# Reading mutations in a minibinder for a Kp4 domain protein

The target is a killer toxin Kp4 domain-containing protein from Purpureocillium.

Target sequence: MHLLYALAALLCTLVAAGELDTSCKVSVNCMTSLTRNDVTDYIAKLVSKLPGDGKKTTYYANGQNIVCRQYALGRHGFCLFFEGVKDGGVRTARTAKRLMGKIQEVSDKGADRGCGSRCGMVWDKSWGGGVLKLDYVTDSCVDICDAGGRMKPRPGQPAMQ

Starting binder: MKLKDLTKEDQKEFLETMAKFKKMKKKGKDKRKVKQLIIIFFIAFFGLEADNNEEHDLNDPDYEMSDEEFKKNWKKVKKKYPEFLEFLD

The two are predicted to dock like this:
């Protein structure tokens, strides 16, 4: 028997699969608004409304805003998007739903702690690069971004850039 | 543009944020650090053009805007929204 081999394989699988890392190194403009501290929770609610829990999911390009909390004036706001993720099969609403809780964890919901309830990034180390990022942008949509041109990758094609 | 032209929610956000800045000023906080926070707030709240591409680890509270960027942004805030700065008085 090979209980030791099975245990070692399981440990290797656990280390490789689902290992997440995080960072609060984001735009300095994430330090804005000492009173509006609900951005991450607002974004999480929007993410929960995205389609893709079932058979279908939405695919996103790198830099494409998924959901946003637009600020008061202009098109500035806080948006969730993938950045630098080469595997288009990863850049999905399903991935965003799966990882949003981790962004909530690192985004301290109190002001002046952690990423501050507005911003943060998470990535799966198995991606070989790239992040899912909640960050300040100057091209914010309102709530769930209607891309208009965002196409699903065809079978066998990487997601669009 | 006037405060009353904003939604009630945005008026509340602005006034509460200004009250926090006033408390920092009354407590004798570093004037430059308070102005830096005001600049960052005004950039996001009003959508000011000079978006700062700089990144910072938000776990590190010791961010300082460069003197050049600070002067540029403070001048812009004073020029564009002087009536809104009066809420700090």
């Amino acid at each position: 028997m090979h209980l030791l081999y099975a245990l070692a394989a399981l440990l290797c699988t656990l280390v490789a699969a689902g290992e997440l890392d995080t960072s609060c190194k984001v735009s300095v403009n994430c330090m804005t608004s000492l009173t509006r501290n609900d951005v991450t929770d607002y974004i999480a609610k929007l993410v929960s409304k995205l389609p893709g829990d079932g058979k279908k999911t939405t695919y996103y390009a790198n830099g494409q805003n998924i959901v946003c909390r637009q600020y008061a004036l202009g098109r500035h706001g806080f948006c969730l998007f993938f950045e630098g993720v080469k595997d288009g099969g990863v850049r999905t609403a399903r991935t965003a739903k799966r990882l949003m809780g981790k962004i909530q964890e690192v985004s301290d919901k109190g002001a002046d702690r952690g990423c501050g309830s507005r911003c943060g990034m998470v990535w799966d180390k198995s991606w070989g690069g790239g992040v899912l990022k909640l960050d300040y942008v100057t091209d914010s949509c309102v709530d769930i971004c209607d891309a208009g041109g965002r196409m699903k990758p065809r079978p066998g094609q990487p997601a669009m850039q | 543009m006037k405060l009353k032209d904003l939604t009630k929610e945005d008026q509340k956000e602005f006034l509460e944020t200004m009250a926090k800045f006033k408390k920092m000023k009354k407590k004798g906080k570093d004037k430059r650090k308070v102005k830096q926070l005001i600049i960052i707030f005004f950039i996001a709240f009003f959508g000011l053009e000079a978006d700062n591409n700089e990144e910072h680890d938000l776990n590190d509270p010791d961010y300082e805007m460069s003197d050049e960027e600070f002067k540029k942004n403070w001048k812009k805030v004073k020029k564009k929204y002087p009536e809104f700065l009066e809420f700090l008085d």

All structures and binding effects here are model predictions, and experiments might show something different.

## Trial 1: E55D

E55D makes the binder a poorer predicted binder than the starting design, our first baseline. Glu55, in the binder's strand, rests against target Val26 and forms a salt bridge with Lys133, close to the like-charged Asp135. Aspartate keeps all this and adds a hydrogen bond to the target's Ser27 backbone, while contact with target Val28 passes from binder Glu54 to His56. The shorter side chain may pull the strand into a less favorable fit.

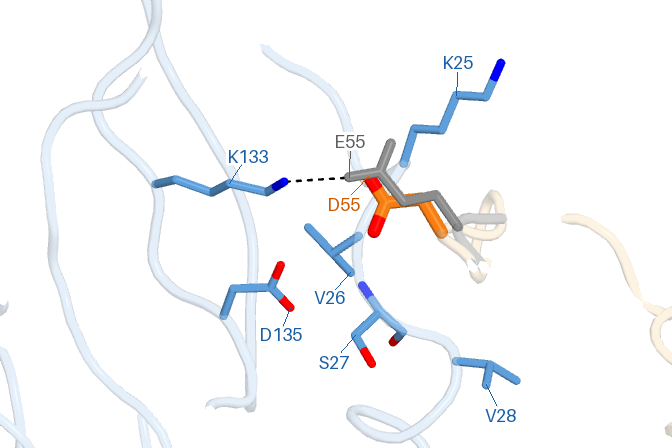
E55D near target Val26, Ser27, Lys133 and Asp135, with the old side chain gray, the new one orange and target residues blue. Each close-up shows one of several predicted models, with close polar atoms joined by dashes; a bond that most other predictions lack is treated as absent in the text.

## Trial 2: D57E

With D57E, the design is expected to be a much weaker binder, and its placement on the target becomes uncertain. Binder Asp57, also in the strand, only grazes target Cys24 and Lys25. Glutamate keeps the charge and adds a methylene, so these faint contacts do not explain the loss.

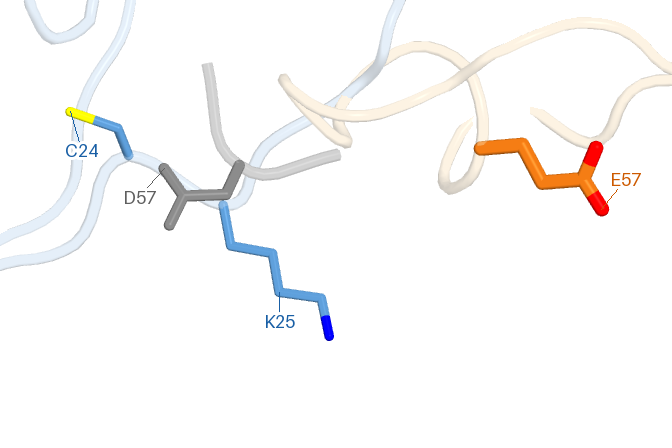
D57E, overlaid on the baseline pose, beside target Cys24 and Lys25.

## Trial 3: F46S

F46S gives a far poorer predicted binder, with no reliable binding mode. Phe46, in the binder's second helix, lies against target Leu73. Small, polar serine probably cannot replace the hydrophobic surface that the ring offers this leucine.

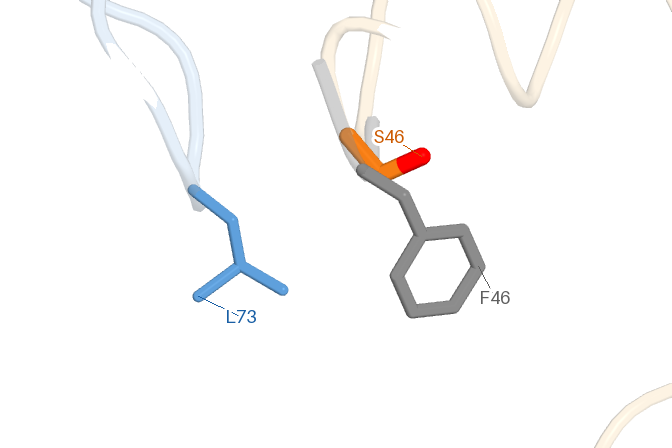
F46S, overlaid on the baseline pose, with target Leu73.

## Trial 4: E54D

The E54D variant is expected to be a much weaker binder and cannot be placed with confidence. Glu54, in the loop just before the binder's strand, touches target Val28 and shares a backbone hydrogen bond with it. Aspartate preserves the charge, which suggests that side-chain length or backbone preference matters here.

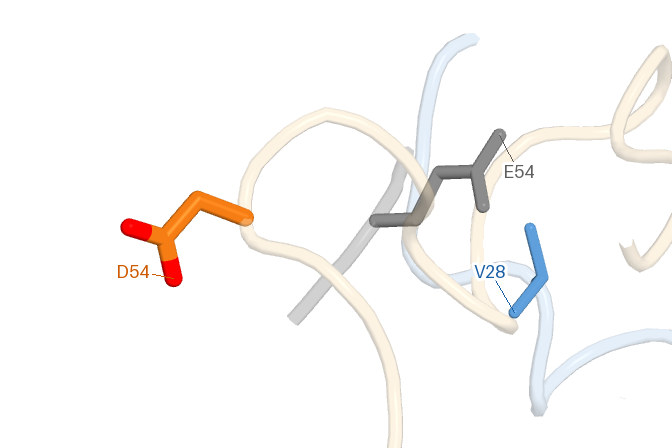
E54D, overlaid on the baseline pose, next to target Val28.

## Trial 5: L58I

L58I yields a far poorer predicted binder. Binder Leu58, just past the strand, nestles among target Val26, Met31 and Cys115 and makes a backbone hydrogen bond with Cys24. Isoleucine holds no lasting contact with the target, and binder Asn59 loses touch with target Gly114. The isomers are similarly hydrophobic, so branching closer to the backbone may be what spoils the fit.

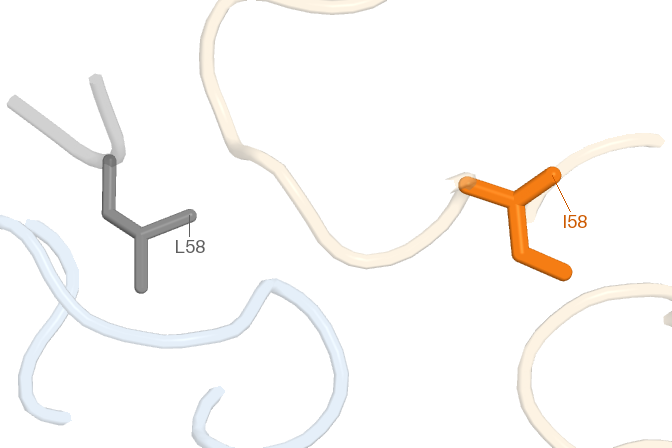
L58I, with the old binder overlaid on the new pose and no target residue near enough to draw.

## Trial 6: A44K

After A44K, the design is expected to be a much weaker binder, and its pose is in doubt. Ala44, in the binder's second helix, tucks against target Thr32, Tyr71 and Tyr136. A space that suits a methyl group probably cannot accommodate a long, charged lysine.

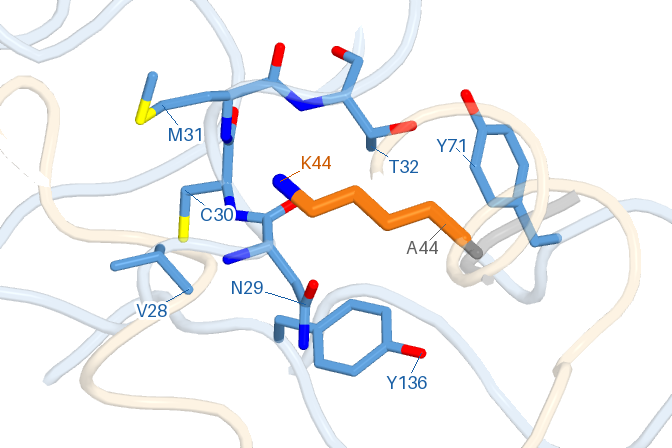
A44K, overlaid on the baseline pose, among target residues including Thr32, Tyr71 and Tyr136.

## Trial 7: T17Q

T17Q leaves predicted binding about the same, so the baseline stays. Thr17, in the binder's first helix, hydrogen-bonds to target Thr35. The longer glutamine keeps that bond, reaches the same residue's backbone and leans against it. The added contacts bring no clear gain, perhaps because holding a flexible side chain still has its own cost.

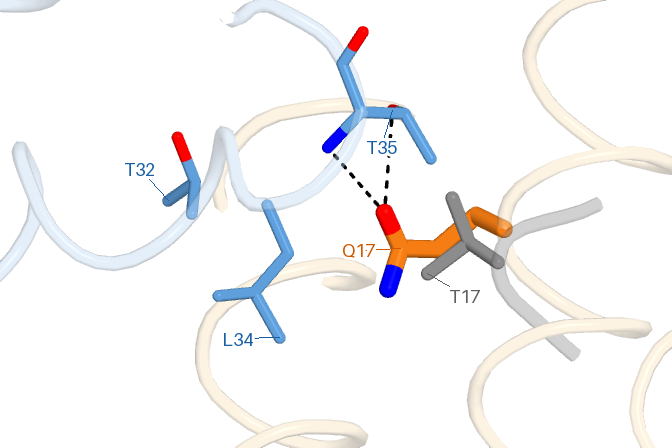
T17Q alongside target Thr32, Leu34 and Thr35.

## Trial 8: E54K

E54K produces a far poorer predicted binder with no dependable pose. Lysine reverses the charge of binder Glu54, whose backbone pairs with target Val28. Since both a shorter acid and a long base fare badly, the position may need glutamate's combination of length and charge, though the Val28 contact does not show why charge would matter.

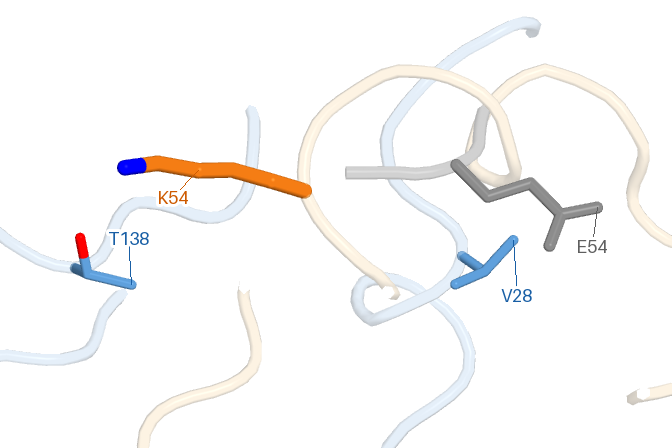
E54K, overlaid on the baseline pose, near target Val28 and Thr138.

## Trial 9: F45Y

F45Y is expected to make a much weaker binder, and where it sits becomes unclear. Phe45, in the binder's second helix, contacts target Ala72 and forms a backbone hydrogen bond with Leu73. Tyrosine adds only a hydroxyl, which may lack room or a polar partner, either at the interface or within the binder.

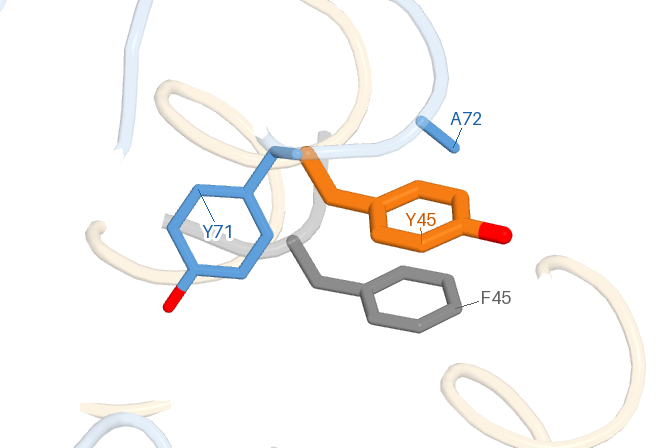
F45Y with target Tyr71 and Ala72.

## Trial 10: E16T

E16T gives a better predicted binder and becomes the new baseline. In the binder's first helix, both the old glutamate and the new threonine rest against target Thr35. Elsewhere, binder Asn59 trades target Gly114 for Cys24, and binder Lys20 stops leaning on target Leu34. A compact, neutral side chain may suit the uncharged Thr35 better, but the contacts offer no firm explanation.

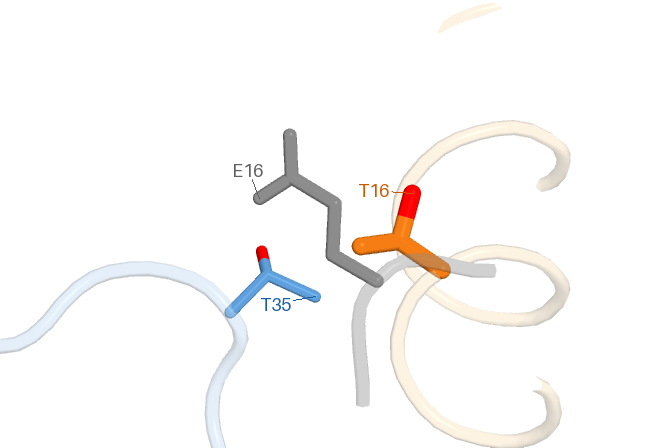
E16T beside target Thr35.

## Trial 11: E55P

Added to the E16T baseline, E55P makes a far poorer predicted binder. Proline still touches target Val26 and also meets Lys25, but the salt bridge to Lys133 is gone. Binder Glu54 and Asn59 also lose their packing against target Val28 and Cys24, respectively. As with aspartate, the strand's fit seems disturbed, and proline's constrained backbone and missing charge plausibly deepen the loss.

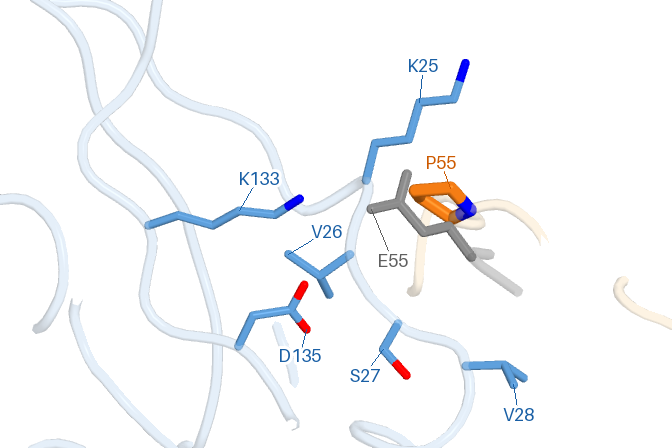
E55P near target Lys25, Val26, Val28, Lys133 and Asp135.

## Trial 12: H56V

The H56V variant is expected to be a much weaker binder than the baseline. His56, in the binder's strand, pairs its backbone with target Val26. Valine retains that bond and adds hydrophobic contact with target Val28 and Met31. Farther away, binder Glu13 gains a salt bridge to target Arg118, and binder Lys20 settles against target Leu34 and Thr35. These gains leave the loss unexplained: a busier interface need not be a better one.

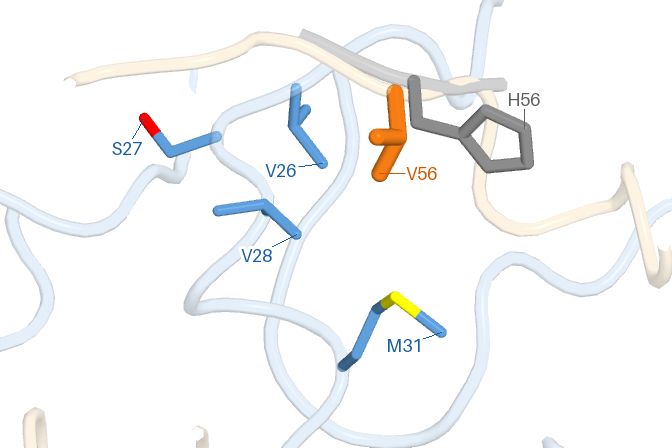
H56V with target Val26, Ser27, Val28 and Met31.

## Trial 13: L6I

With L6I, the design is a better predicted binder, so the baseline now carries L6I/E16T. Position 6 lies in the loop before the binder's first helix, and both leucine and isoleucine touch target Leu73. Isoleucine may fit this hydrophobic spot more snugly, although the contacts show no difference. The same swap was costly at binder position 58, so how conservative a mutation is depends on its surroundings.

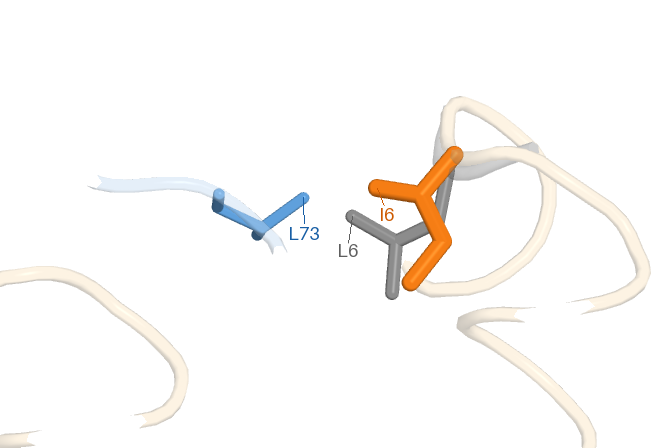
L6I against target Leu73.

## Trial 14: F41L

F41L turns the new baseline into a far poorer predicted binder whose placement is unreliable. By now Phe41, in the binder's second helix, only brushes target Thr32, Ser33 and Tyr71. Such light contact hardly accounts for the result. The ring may support the binder's own fold in a way the smaller leucine cannot.

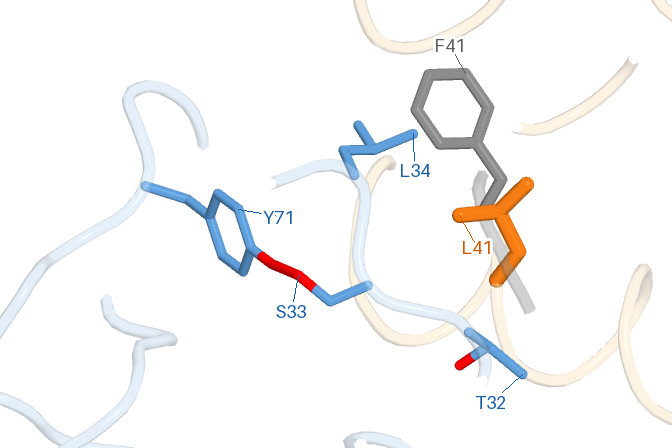
F41L near target Thr32, Ser33, Leu34 and Tyr71.

## Trial 15: D51V

With D51V, the design is expected to be a much weaker binder, and it shifts on the target. Asp51, in the binder loop after the second helix, has only marginal contact with target Asn29, and valine has no persistent partner. Binder Ile40 and Ala44 leave target Thr32, and binder Phe21 leaves target Ser33. New contacts, including backbone bonds from binder Leu48 and Asn59 to target His76 and Val28, respectively, do not compensate. Aspartate often stabilizes turns, so valine may reshape this loop.

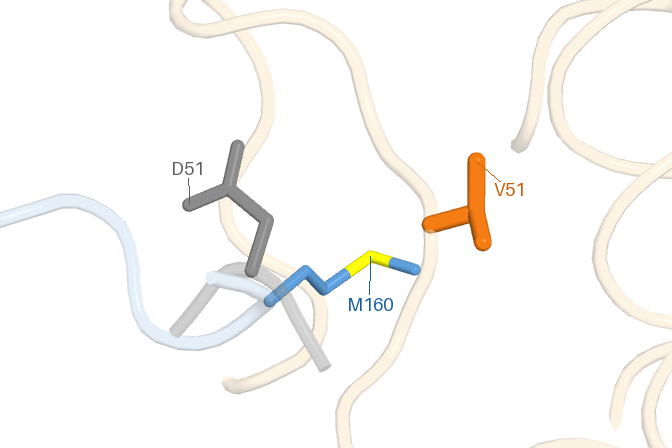
D51V, with the old binder overlaid on the new pose, and target Met160.

## Trial 16: E13M

E13M results in a far poorer predicted binder. Glu13, in the binder's first helix, began with a salt bridge to target Arg36, but in the current baseline it hydrogen-bonds to target Tyr71 and to the side chain and backbone of Thr35. Methionine loses those bonds and simply lies against target Arg36. Binder Phe21 also loses target Ser33, while binder Leu48 gains a backbone bond to target His76. The carboxylate probably anchors the helix in a way a nonpolar side chain cannot.

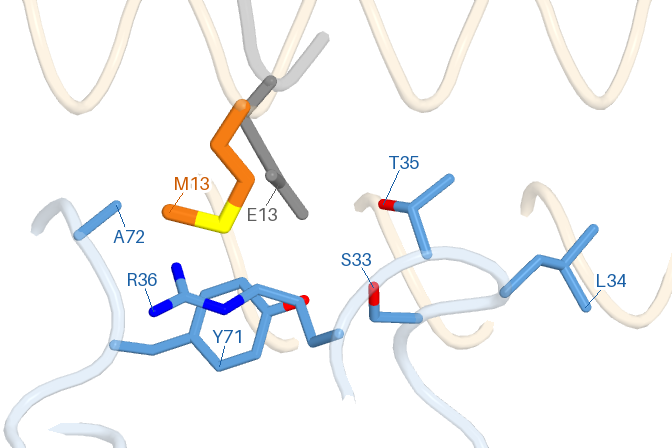
E13M among target residues including Thr35, Arg36 and Tyr71.

## The best design and what the target asks for

The best design is L6I/E16T, a far better predicted binder than the start, with a confidently modelled interface.

Final binder: MKLKDITKEDQKEFLTTMAKFKKMKKKGKDKRKVKQLIIIFFIAFFGLEADNNEEHDLNDPDYEMSDEEFKKNWKKVKKKYPEFLEFLD

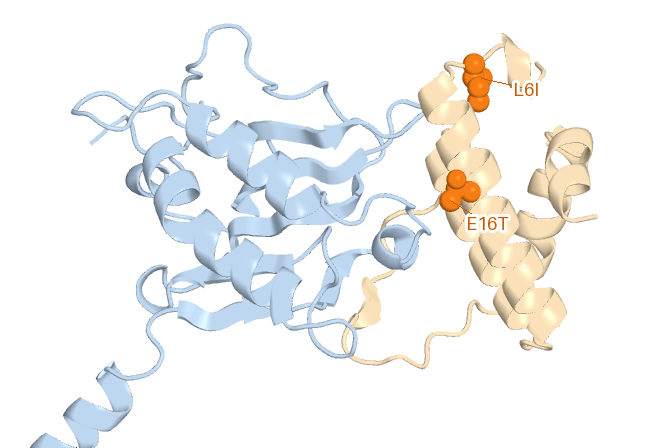
The final complex, with the target pale blue, the binder pale orange and the side chains changed by L6I/E16T as orange spheres.

The predictions favor a binder that pairs its backbone with target Cys24, Val26 and Val28, here through binder Leu58, His56 and Glu54. They favor keeping the side chains along this stretch: glutamate at 54, glutamate at 55 opposite target Lys133, histidine at 56, aspartate at 57, and leucine at 58 against target Val26, Cys30, Met31 and Cys115. Nearby, binder Asn52 hydrogen-bonds to target Ser27, Asn29 and the Tyr136 backbone, though no trial tests it.

Around target Ala72 and Leu73, the predictions favor hydrophobic groups, namely binder Ile6, Phe45 and Phe46, with a small residue at binder position 44 against target Thr32, Tyr71 and Tyr136. At target Thr35, they favor a hydrogen-bonding glutamate at binder position 13 and threonine over glutamate at 16, while 17 tolerates threonine or glutamine.

They disfavor a long, charged side chain at binder position 44, a hydroxyl on the ring at 45, a small polar residue at 46, proline at 55 and isoleucine at 58. They also favor retaining binder Phe41 and Asp51, which are sensitive to replacement despite making little contact with the target.